User: A tyrosine follows two acidic residues in a loop of this target, a Eubacteriales protein annotated with a prokaryotic membrane lipoprotein lipid attachment site. How do substitutions in an antibody Fv fare at this site?

Target: MSCPNCKCNKSKISNDEYEELKEYFKDEIQDYKIVDYIKDNGNHSSYVEVELEDYIVEIEDIDTDNLNLDKVIDALIRNSVK

Starting Fv: VH: EVQLVESGGGLVQPGGSLRLSCAASGFDFSRSRMHWVRQAPGKGLEWVASISLRTGSIYYADSVKGRFTISADTSKNTAYLQMNSLRAEDTAVYYCARPNPDLPFKPLAYWGQGTLVTVSS VL: DIQMTQSPSSLSASVGDRVTITCRASQSIIIALAWYQQKPGKAPKLLIYSADNLLSGVPSRFSGSRSGTDFTLTISSLQPEDFATYYCQQTFSRPWTFGQGTKVEIK

Structure prediction before any mutation:
């Protein structure tokens, strides 16, 4: 969402670097889970809470249907490159 | 407000020992990673050690492995650096530092003002 | 270990000058590069993270850029408070290494 055409991801890193970041985040991820909450307007929403070695990242712009490690890693890469 | 205050520096002979403390406040210490970074007089910065209070993971620079031990006491919000078998090249200002947990790639956003360790005969 | 080589080691400049400092990594660190400013007797201060993201509260005259393993810190119009030593640091691979520093002095 924050990079709808993925321009910032591709303009900042090469395909080889993207694959290297995948391995980097595979080593960093300790766990991840879907967290459900109720917005101020009463609607239900969710985000993915990713536990990394040193900190926790909350990812809201991710499809939680059929969530898997690859989707979490892709979202972490997008977040880290802006 | 995040604060980091180092203490325990001083003059010590080669082969001696010192323990540095880093008193922390203004953040959740028990879920943080703490670092020690040193700077020899007139020289650049050198990363020394880190400890994650979240996971317990510990890392050392090769120059201090086997001689320095990083630890922490969450009940006191304090990280420690036990320095043994000190050498003249360990003479430096020792900083404790903390990454900003909201930023990727662990940049060191918070630093204490440092404590001087002098190793001299 | 990844070596971070800064250049120049020192430079002299006048207020208002455009200043460029470079940092080269000995191998890929992707964008895991931070820039710090340090004034004499003070702790380092984080300026830029992830190669080109300016930390909140840092003046907009500071900017970062990347080309491969070459990273650049630019001060578009040098101010009196910018005379300091600048360090890069990579945080991609342990040990997390710093460059040797670049001292920016008054001409």
């Amino acid at each position: 969402m924050s990079c709808p055409n993925c321009k910032c991801n591709k303009s900042k890193i090469s395909n080889d670097e993207y694959e290297e970041l995948k391995e980097y985040f595979k080593d960093e991820i300790q766990d991840y889970k879907i967290v459900d909450y109720i917005k101020d307007n009463g609607n239900h929403s969710s985000y993915v809470e990713v536990e990394l070695e040193d900190y926790i990242v909350e990812i809201e712009d991710i499809d939680t249907d059929n969530l898997n490690l690859d989707k979490v890693i892709d979202a972490l890469i997008r977040n880290s490159v802006k | 407000e995040v604060q980091l205050v180092e203490s325990g520096g001083g003059l010590v002979q080669p082969g001696g020992s010192l323990r540095l403390s880093c008193a922390a406040s203004g953040f959740d210490f028990s879920r943080s990673r703490m670092h020690w970074v040193r700077q020899a007089p007139g020289k650049g910065l050198e990363w020394v050690a880190s400890i994650s209070l979240r996971t317990g993971s510990i890392y050392y620079a090769d120059s201090v492995k086997g001689r320095f031990t990083i630890s922490a006491d969450t009940s006191k919000n304090t990280a420690y650096l036990q320095m043994n078998s000190l050498r003249a090249e360990d003479t430096a200002v020792y900083y404790c530092a903390r990454p900003n947990p909201d930023l990727p790639f662990k940049p060191l956003a918070y630093w204490g003002q440092g404590t001087l360790v002098t190793v001299s005969s | 270990d990844i070596q971070m080589t800064q250049s120049p080691s020192s430079l002299s400049a006048s207020v208002g000058d455009r200043v460029t400092i470079t940092c080269r990594a000995s191998q890929s660190i992707i964008i895991a590069l931070a820039w710090y400013q340090q004034k004499p007797g003070k702790a380092p201060k984080l300026l830029i993270y992830s190669a080109d993201n300016l930390l909140s509260g840092v003046p907009s005259r500071f900017s970062g850029s990347r080309s491969g393993t070459d990273f650049t810190l630019t001060i578009s119009s040098l101010q009196p408070e910018d005379f300091a030593t600048y360090y890069c640091q990579q945080t991609f691979s342990r040990p997390w290494t710093f460059g040797q520093g670049t001292k920016v002095e008054i001409k």

Reply: All structures and binding changes here are computed, not measured. Numbering is sequential along each chain, and antibody residues are marked VH or VL. That tyrosine is the target's Tyr55, following Glu53 and Asp54. The site also includes a helical face bearing Leu21 and Tyr24.

User: VL Phe92, in CDR-L3, packs against the target's Tyr24. What does p.Phe92Gly do?

Reply: It is predicted to impair binding. Glycine hardly reaches Tyr24, and VL Ile30 loses the target's Ile13. Removing the ring probably leaves this helical face less well covered.

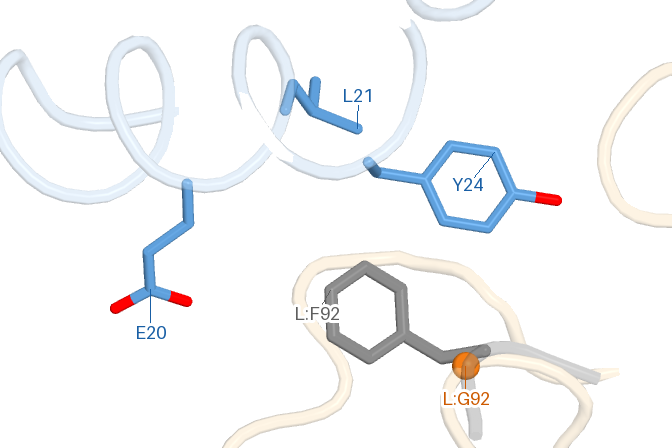
VL p.Phe92Gly near Glu20, Leu21 and Tyr24, with the old side chain gray, the new one orange and target residues blue. Throughout, dashed lines are the polar contacts of just the one model drawn; the text counts only contacts that most of the models share.

User: And VL p.Phe92Tyr, at the same contact?

Reply: Predicted affinity is about the same. Tyrosine also rests against the target's Tyr24, so the ring seems to suffice and the hydroxyl adds little. Phenylalanine stays.

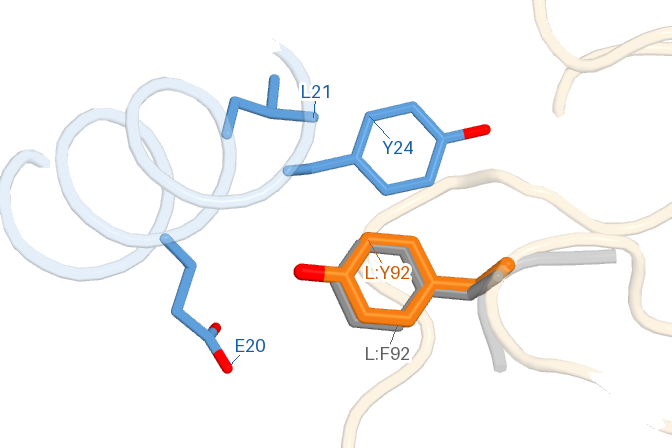
VL p.Phe92Tyr near the target's Glu20, Leu21 and Tyr24.

User: VH Arg33, in CDR-H1, forms salt bridges with the target's Glu53 and Asp54. What about p.Arg33Tyr?

Reply: It is predicted to be harmless, but is not kept. Tyrosine lies along the target's Glu53, Asp54 and Tyr55 and hydrogen-bonds to the Leu52 backbone, while neighboring contacts shift. This packing may offset the lost charge pairing.

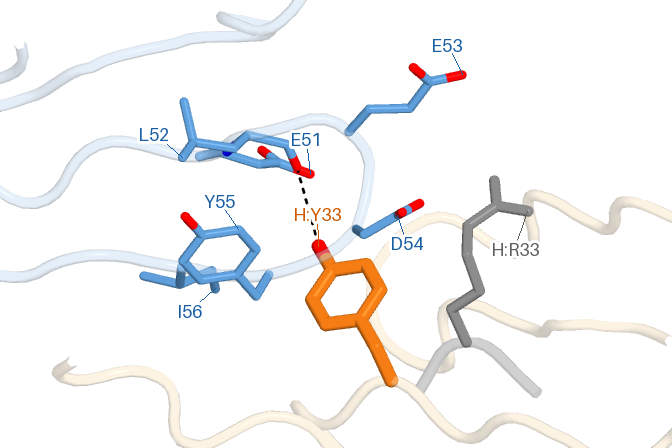
VH p.Arg33Tyr beside the target's Glu51 through Ile56.

User: VH Arg31, in the same loop, only grazes the target's Asp54 and Ile56. How does p.Arg31Trp fare?

Reply: The calculation is indifferent, so arginine remains. Tryptophan packs against Ile56, but that contact may be too peripheral to matter.

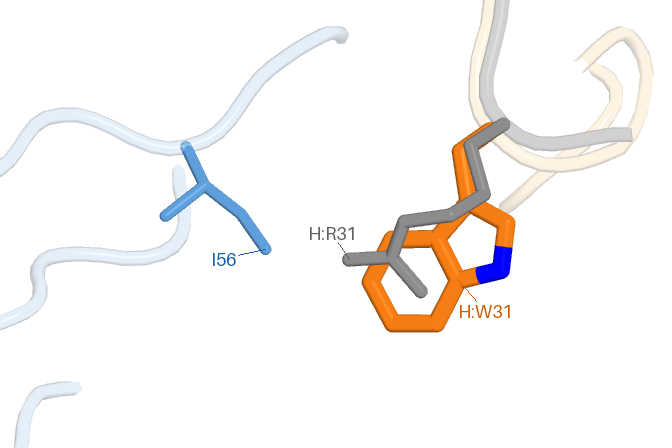
VH p.Arg31Trp beside the target's Ile56.

User: VH Pro99, in CDR-H3, has no lasting target contact. What happens with p.Pro99Ile?

Reply: Predicted affinity rises, making this the best design so far. Isoleucine reaches the target's Tyr55, and its branched hydrocarbon probably covers aromatic surface that proline leaves open.

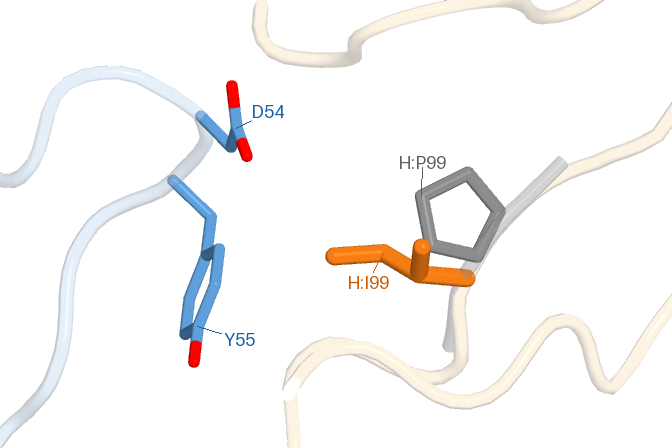
VH p.Pro99Ile near the target's Asp54 and Tyr55.

User: VL Asn53, in CDR-L2, brushes the target's Lys12 and Lys82. And p.Asn53Asp?

Reply: Predicted affinity hardly moves, and asparagine stays. Aspartate forms a salt bridge with Lys12, but VL Asp52 already pairs with that lysine in the starting design, so another partner may add little.

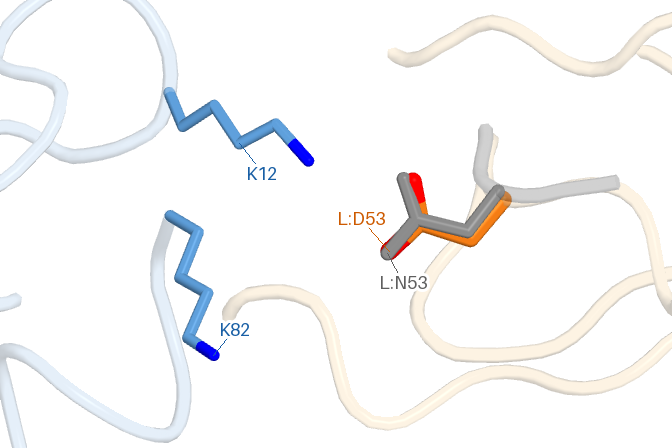
VL p.Asn53Asp near the target's Lys12 and Lys82.

User: VL Ala32, in CDR-L1, makes no consistent contact with the target. What does p.Ala32Met do?

Reply: It is predicted to improve binding and joins VH Ile99 in the best design so far. Methionine packs against the target's Tyr24, and VH Phe105 gains contact with the target's Phe25 and Val81. The longer, flexible side chain probably completes a hydrophobic cluster.

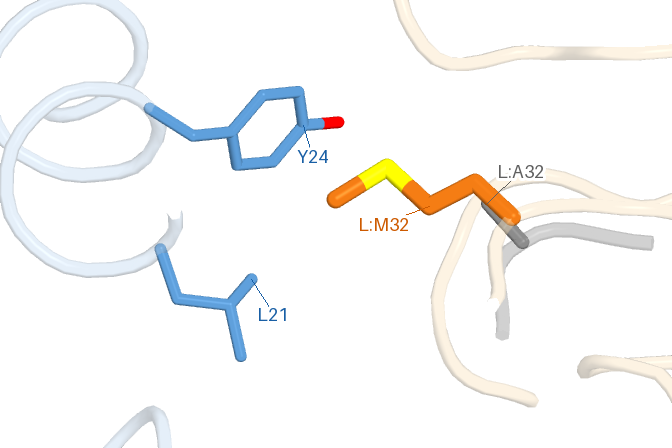
VL p.Ala32Met near the target's Leu21 and Tyr24.

User: VH Ile99 now lies against the target's Asp54 and Tyr55. What about p.Ile99Pro?

Reply: The reversal is disfavored by the calculation. Proline holds neither contact, and VH Phe105 loses the target's Val81. Isoleucine stays, its packing apparently useful with or without VL Met32.

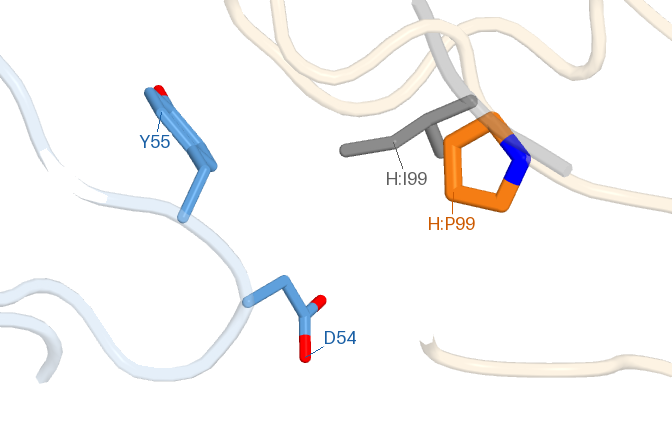
VH p.Ile99Pro near the target's Asp54 and Tyr55.

User: The next variant combines VH p.Arg54Gln, p.Ile99Val and p.Phe105Ser. Arg54, in CDR-H2, pairs with the target's Glu51 and hydrogen-bonds to the backbone of Leu52 and Glu53. Ile99 touches Asp54 and Tyr55, while Phe105, in CDR-H3, nestles among Leu21, Tyr24, Phe25, Ser80 and Val81. What results?

Reply: Predicted affinity falls sharply, and the variant is dropped. No reliable bound arrangement emerges, so new contacts cannot be described. Losing a charge and much hydrophobic bulk together is a plausible cause, but no single substitution can be blamed.

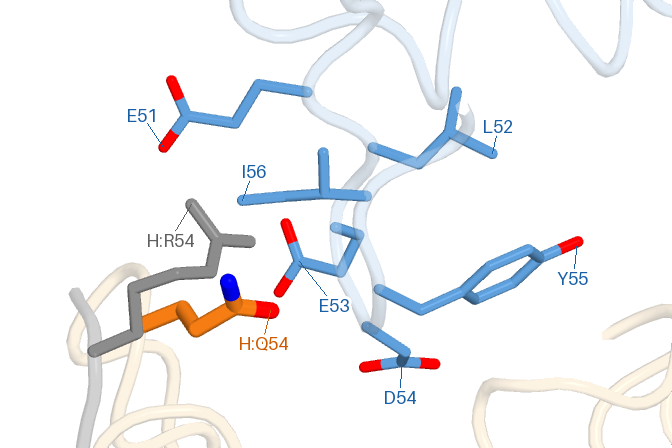
VH p.Arg54Gln beside the target's Glu51 through Ile56, with the variant overlaid on the earlier design's pose.

User: What about VH p.Thr55Ser, p.Pro104Leu and p.Lys106Arg together? Thr55, in CDR-H2, skims the target's Glu51. In CDR-H3, Pro104 rests on Ser80, while Lys106 forms salt bridges with Glu28 and Asp54 and touches Tyr55.

Reply: The set is predicted to be harmful and is not kept. Serine grazes the target's Glu53, leucine touches Tyr55 and Ser80, and arginine hydrogen-bonds to Tyr24 and pairs with Glu28, Glu53 and Asp54. However, VH Arg54 loses its backbone hydrogen bonds and its packing against Glu51, which may outweigh those gains.

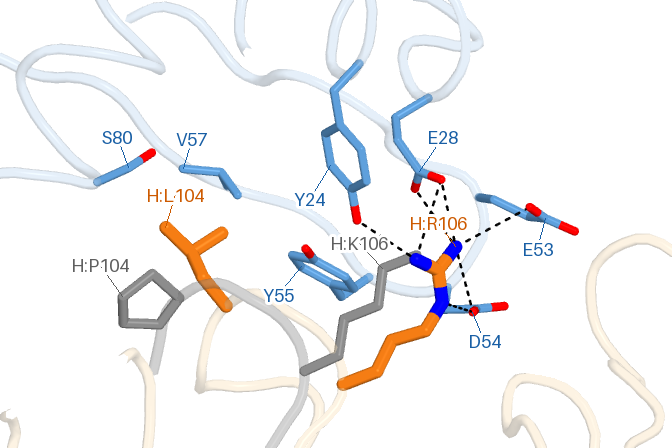
VH p.Lys106Arg and p.Pro104Leu near the target's Tyr24, Glu28, Asp54, Tyr55 and Ser80.

User: VL Asn53 now hydrogen-bonds to the target's Lys12. How does p.Asn53Asp fare in this setting?

Reply: Again there is no clear change in predicted affinity, and asparagine stays. A salt bridge replaces the hydrogen bond, perhaps an even trade once the cost of shedding water is paid.

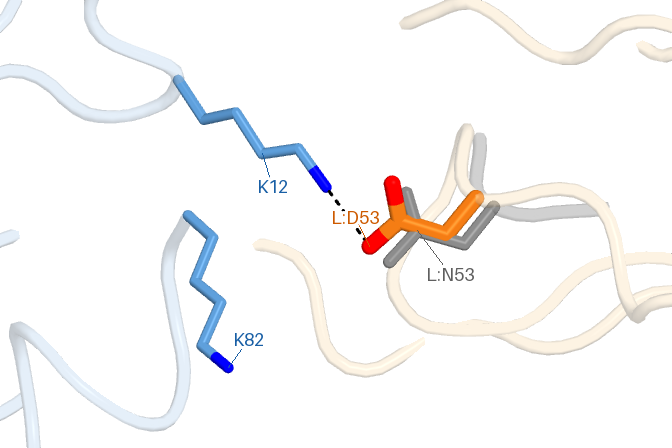
VL p.Asn53Asp beside the target's Lys12 and Lys82.

User: And VH p.Lys106Arg alone, where lysine meets the target's Glu28, Asp54 and Tyr55?

Reply: It is predicted to be neutral, so lysine stays. Arginine keeps the salt bridges and hydrogen-bonds to Tyr24, but no longer packs against Tyr55. This suggests the earlier combination's setback involves p.Thr55Ser or p.Pro104Leu.

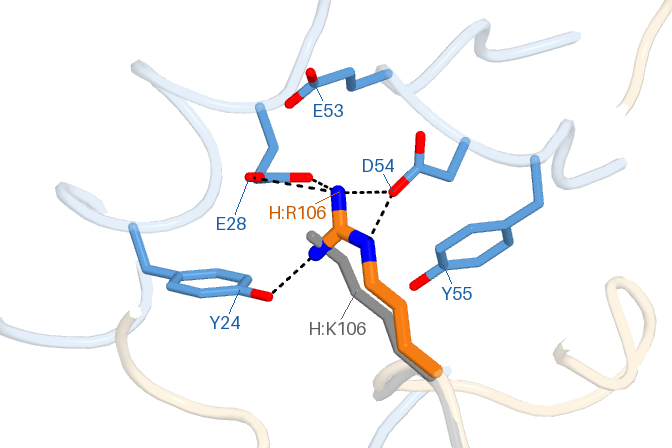
VH p.Lys106Arg near the target's Tyr24, Glu28, Asp54 and Tyr55.

User: Consider VH p.Arg31Tyr, p.Arg33Tyr and p.Phe105Tyr together. Arg31 grazes the target's Ile56, Arg33 pairs with Glu53 and Asp54, and Phe105 occupies the patch around Leu21 and Val81. What happens?

Reply: Predicted affinity is far lower, so none is kept. VH Tyr31 packs against the target's Ile56, and VH Tyr33 against Glu53 and Asp54. VH Tyr105 hydrogen-bonds to Ser80 but loses Val81, and VH Arg54 loses its backbone hydrogen bonds. A hydroxyl may suit the hydrophobic patch poorly, or losing both arginines may be costly against an acidic surface; this variant cannot separate those explanations.

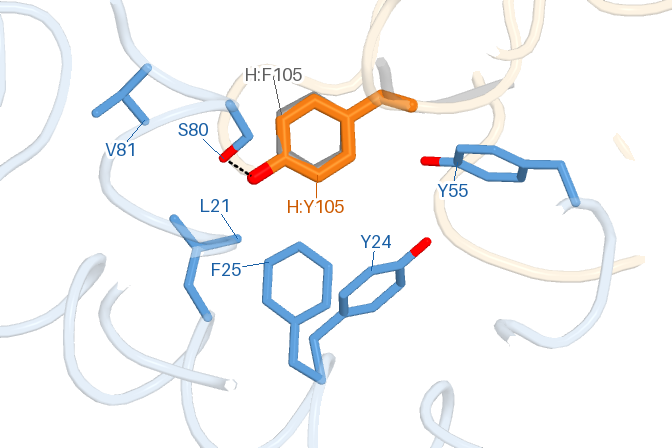
VH p.Phe105Tyr among the target's Leu21, Tyr24, Phe25, Tyr55, Ser80 and Val81.

User: What about VH p.Ser57Asn and p.Lys106Pro with VL p.Phe92His? Ser57, in CDR-H2, hydrogen-bonds to the target's Glu53, Lys106 pairs with Glu28 and Asp54, and Phe92 leans on Tyr24.

Reply: The combination is favored by the calculation and becomes the best design so far. Asparagine keeps the hydrogen bond and also packs against Glu53. Proline lies against the target's Tyr55, while histidine only brushes Glu20 and Tyr24. VL Arg94 now pairs with Glu28 and Asp54, possibly compensating for the lost lysine, and proline may stiffen CDR-H3. Histidine retains a ring, unlike glycine, but individual contributions are unresolved.

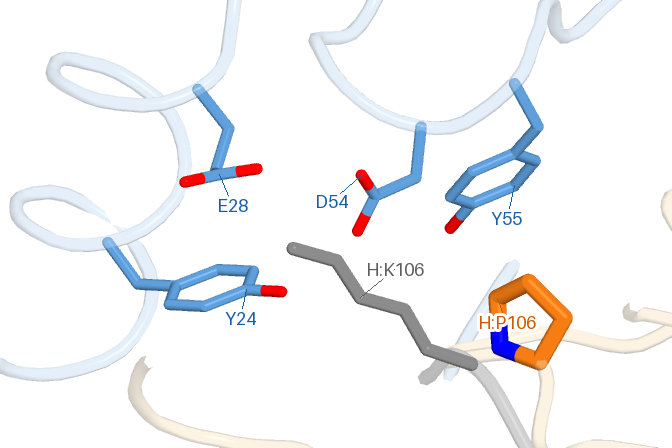
VH p.Lys106Pro near the target's Tyr24, Glu28, Asp54 and Tyr55.

User: VH Arg33 still pairs with the target's Glu53 and Asp54. What does p.Arg33Asn do?

Reply: Predicted affinity falls, so arginine stays. Asparagine scarcely reaches Asp54. VH Ser52 gains contact there, but VH Arg54 trades the target's Glu51 for Glu49 and loses its backbone hydrogen bonds. Asparagine probably offers neither arginine's charge nor tyrosine's broad packing.

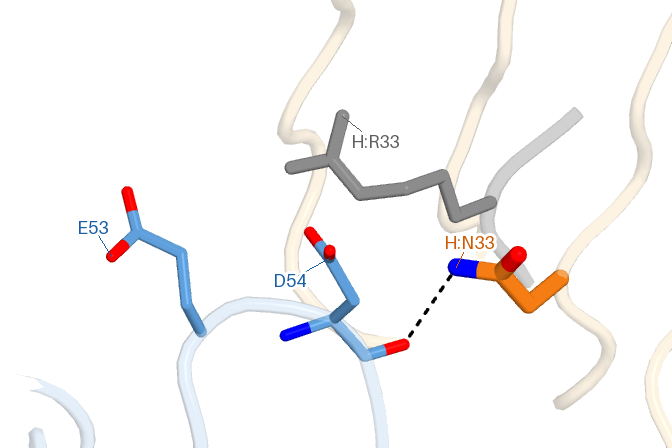
VH p.Arg33Asn near the target's Glu53 and Asp54.

User: Which design comes out best overall?

Reply: The one carrying VH p.Ser57Asn, p.Pro99Ile and p.Lys106Pro with VL p.Ala32Met and p.Phe92His. Its predicted affinity is far higher than the starting design's, and its interface is modelled with confidence.

Final Fv: VH: EVQLVESGGGLVQPGGSLRLSCAASGFDFSRSRMHWVRQAPGKGLEWVASISLRTGNIYYADSVKGRFTISADTSKNTAYLQMNSLRAEDTAVYYCARINPDLPFPPLAYWGQGTLVTVSS VL: DIQMTQSPSSLSASVGDRVTITCRASQSIIIMLAWYQQKPGKAPKLLIYSADNLLSGVPSRFSGSRSGTDFTLTISSLQPEDFATYYCQQTHSRPWTFGQGTKVEIK

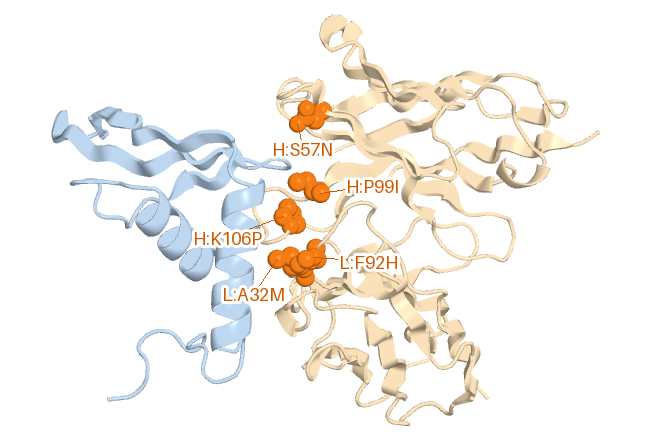
The final complex, with the target pale blue, the binder pale orange and side chains that differ from the start as orange spheres.

User: What does this target want from a binder?

Reply: The predictions favor hydrophobic packing against its tyrosines: isoleucine at VH 99 against Tyr55, and methionine at VL 32 against Tyr24. These are the gains traceable to single substitutions. VH Phe105 sits among the target's Leu21, Tyr24, Phe25, Ser80 and Val81, with VL Ile30 and Ile31 covering the same patch.

The target's acidic residues are met by arginines: VH Arg33 at Glu53 and Asp54, VH Arg54 at Glu51 and the adjoining backbone, and VL Arg94 at Glu28 and Asp54. Tyrosine alone can stand in at VH 33, and VH 106 need not be charged when accompanied by the other final substitutions.

The calculation disfavors glycine at VL 92, proline at VH 99 and asparagine at VH 33. Replacing VH Phe105 or Arg54 calls for caution, though they change only within disfavored combinations. Tryptophan at VH 31 and aspartate at VL 53 add contacts without a predicted gain.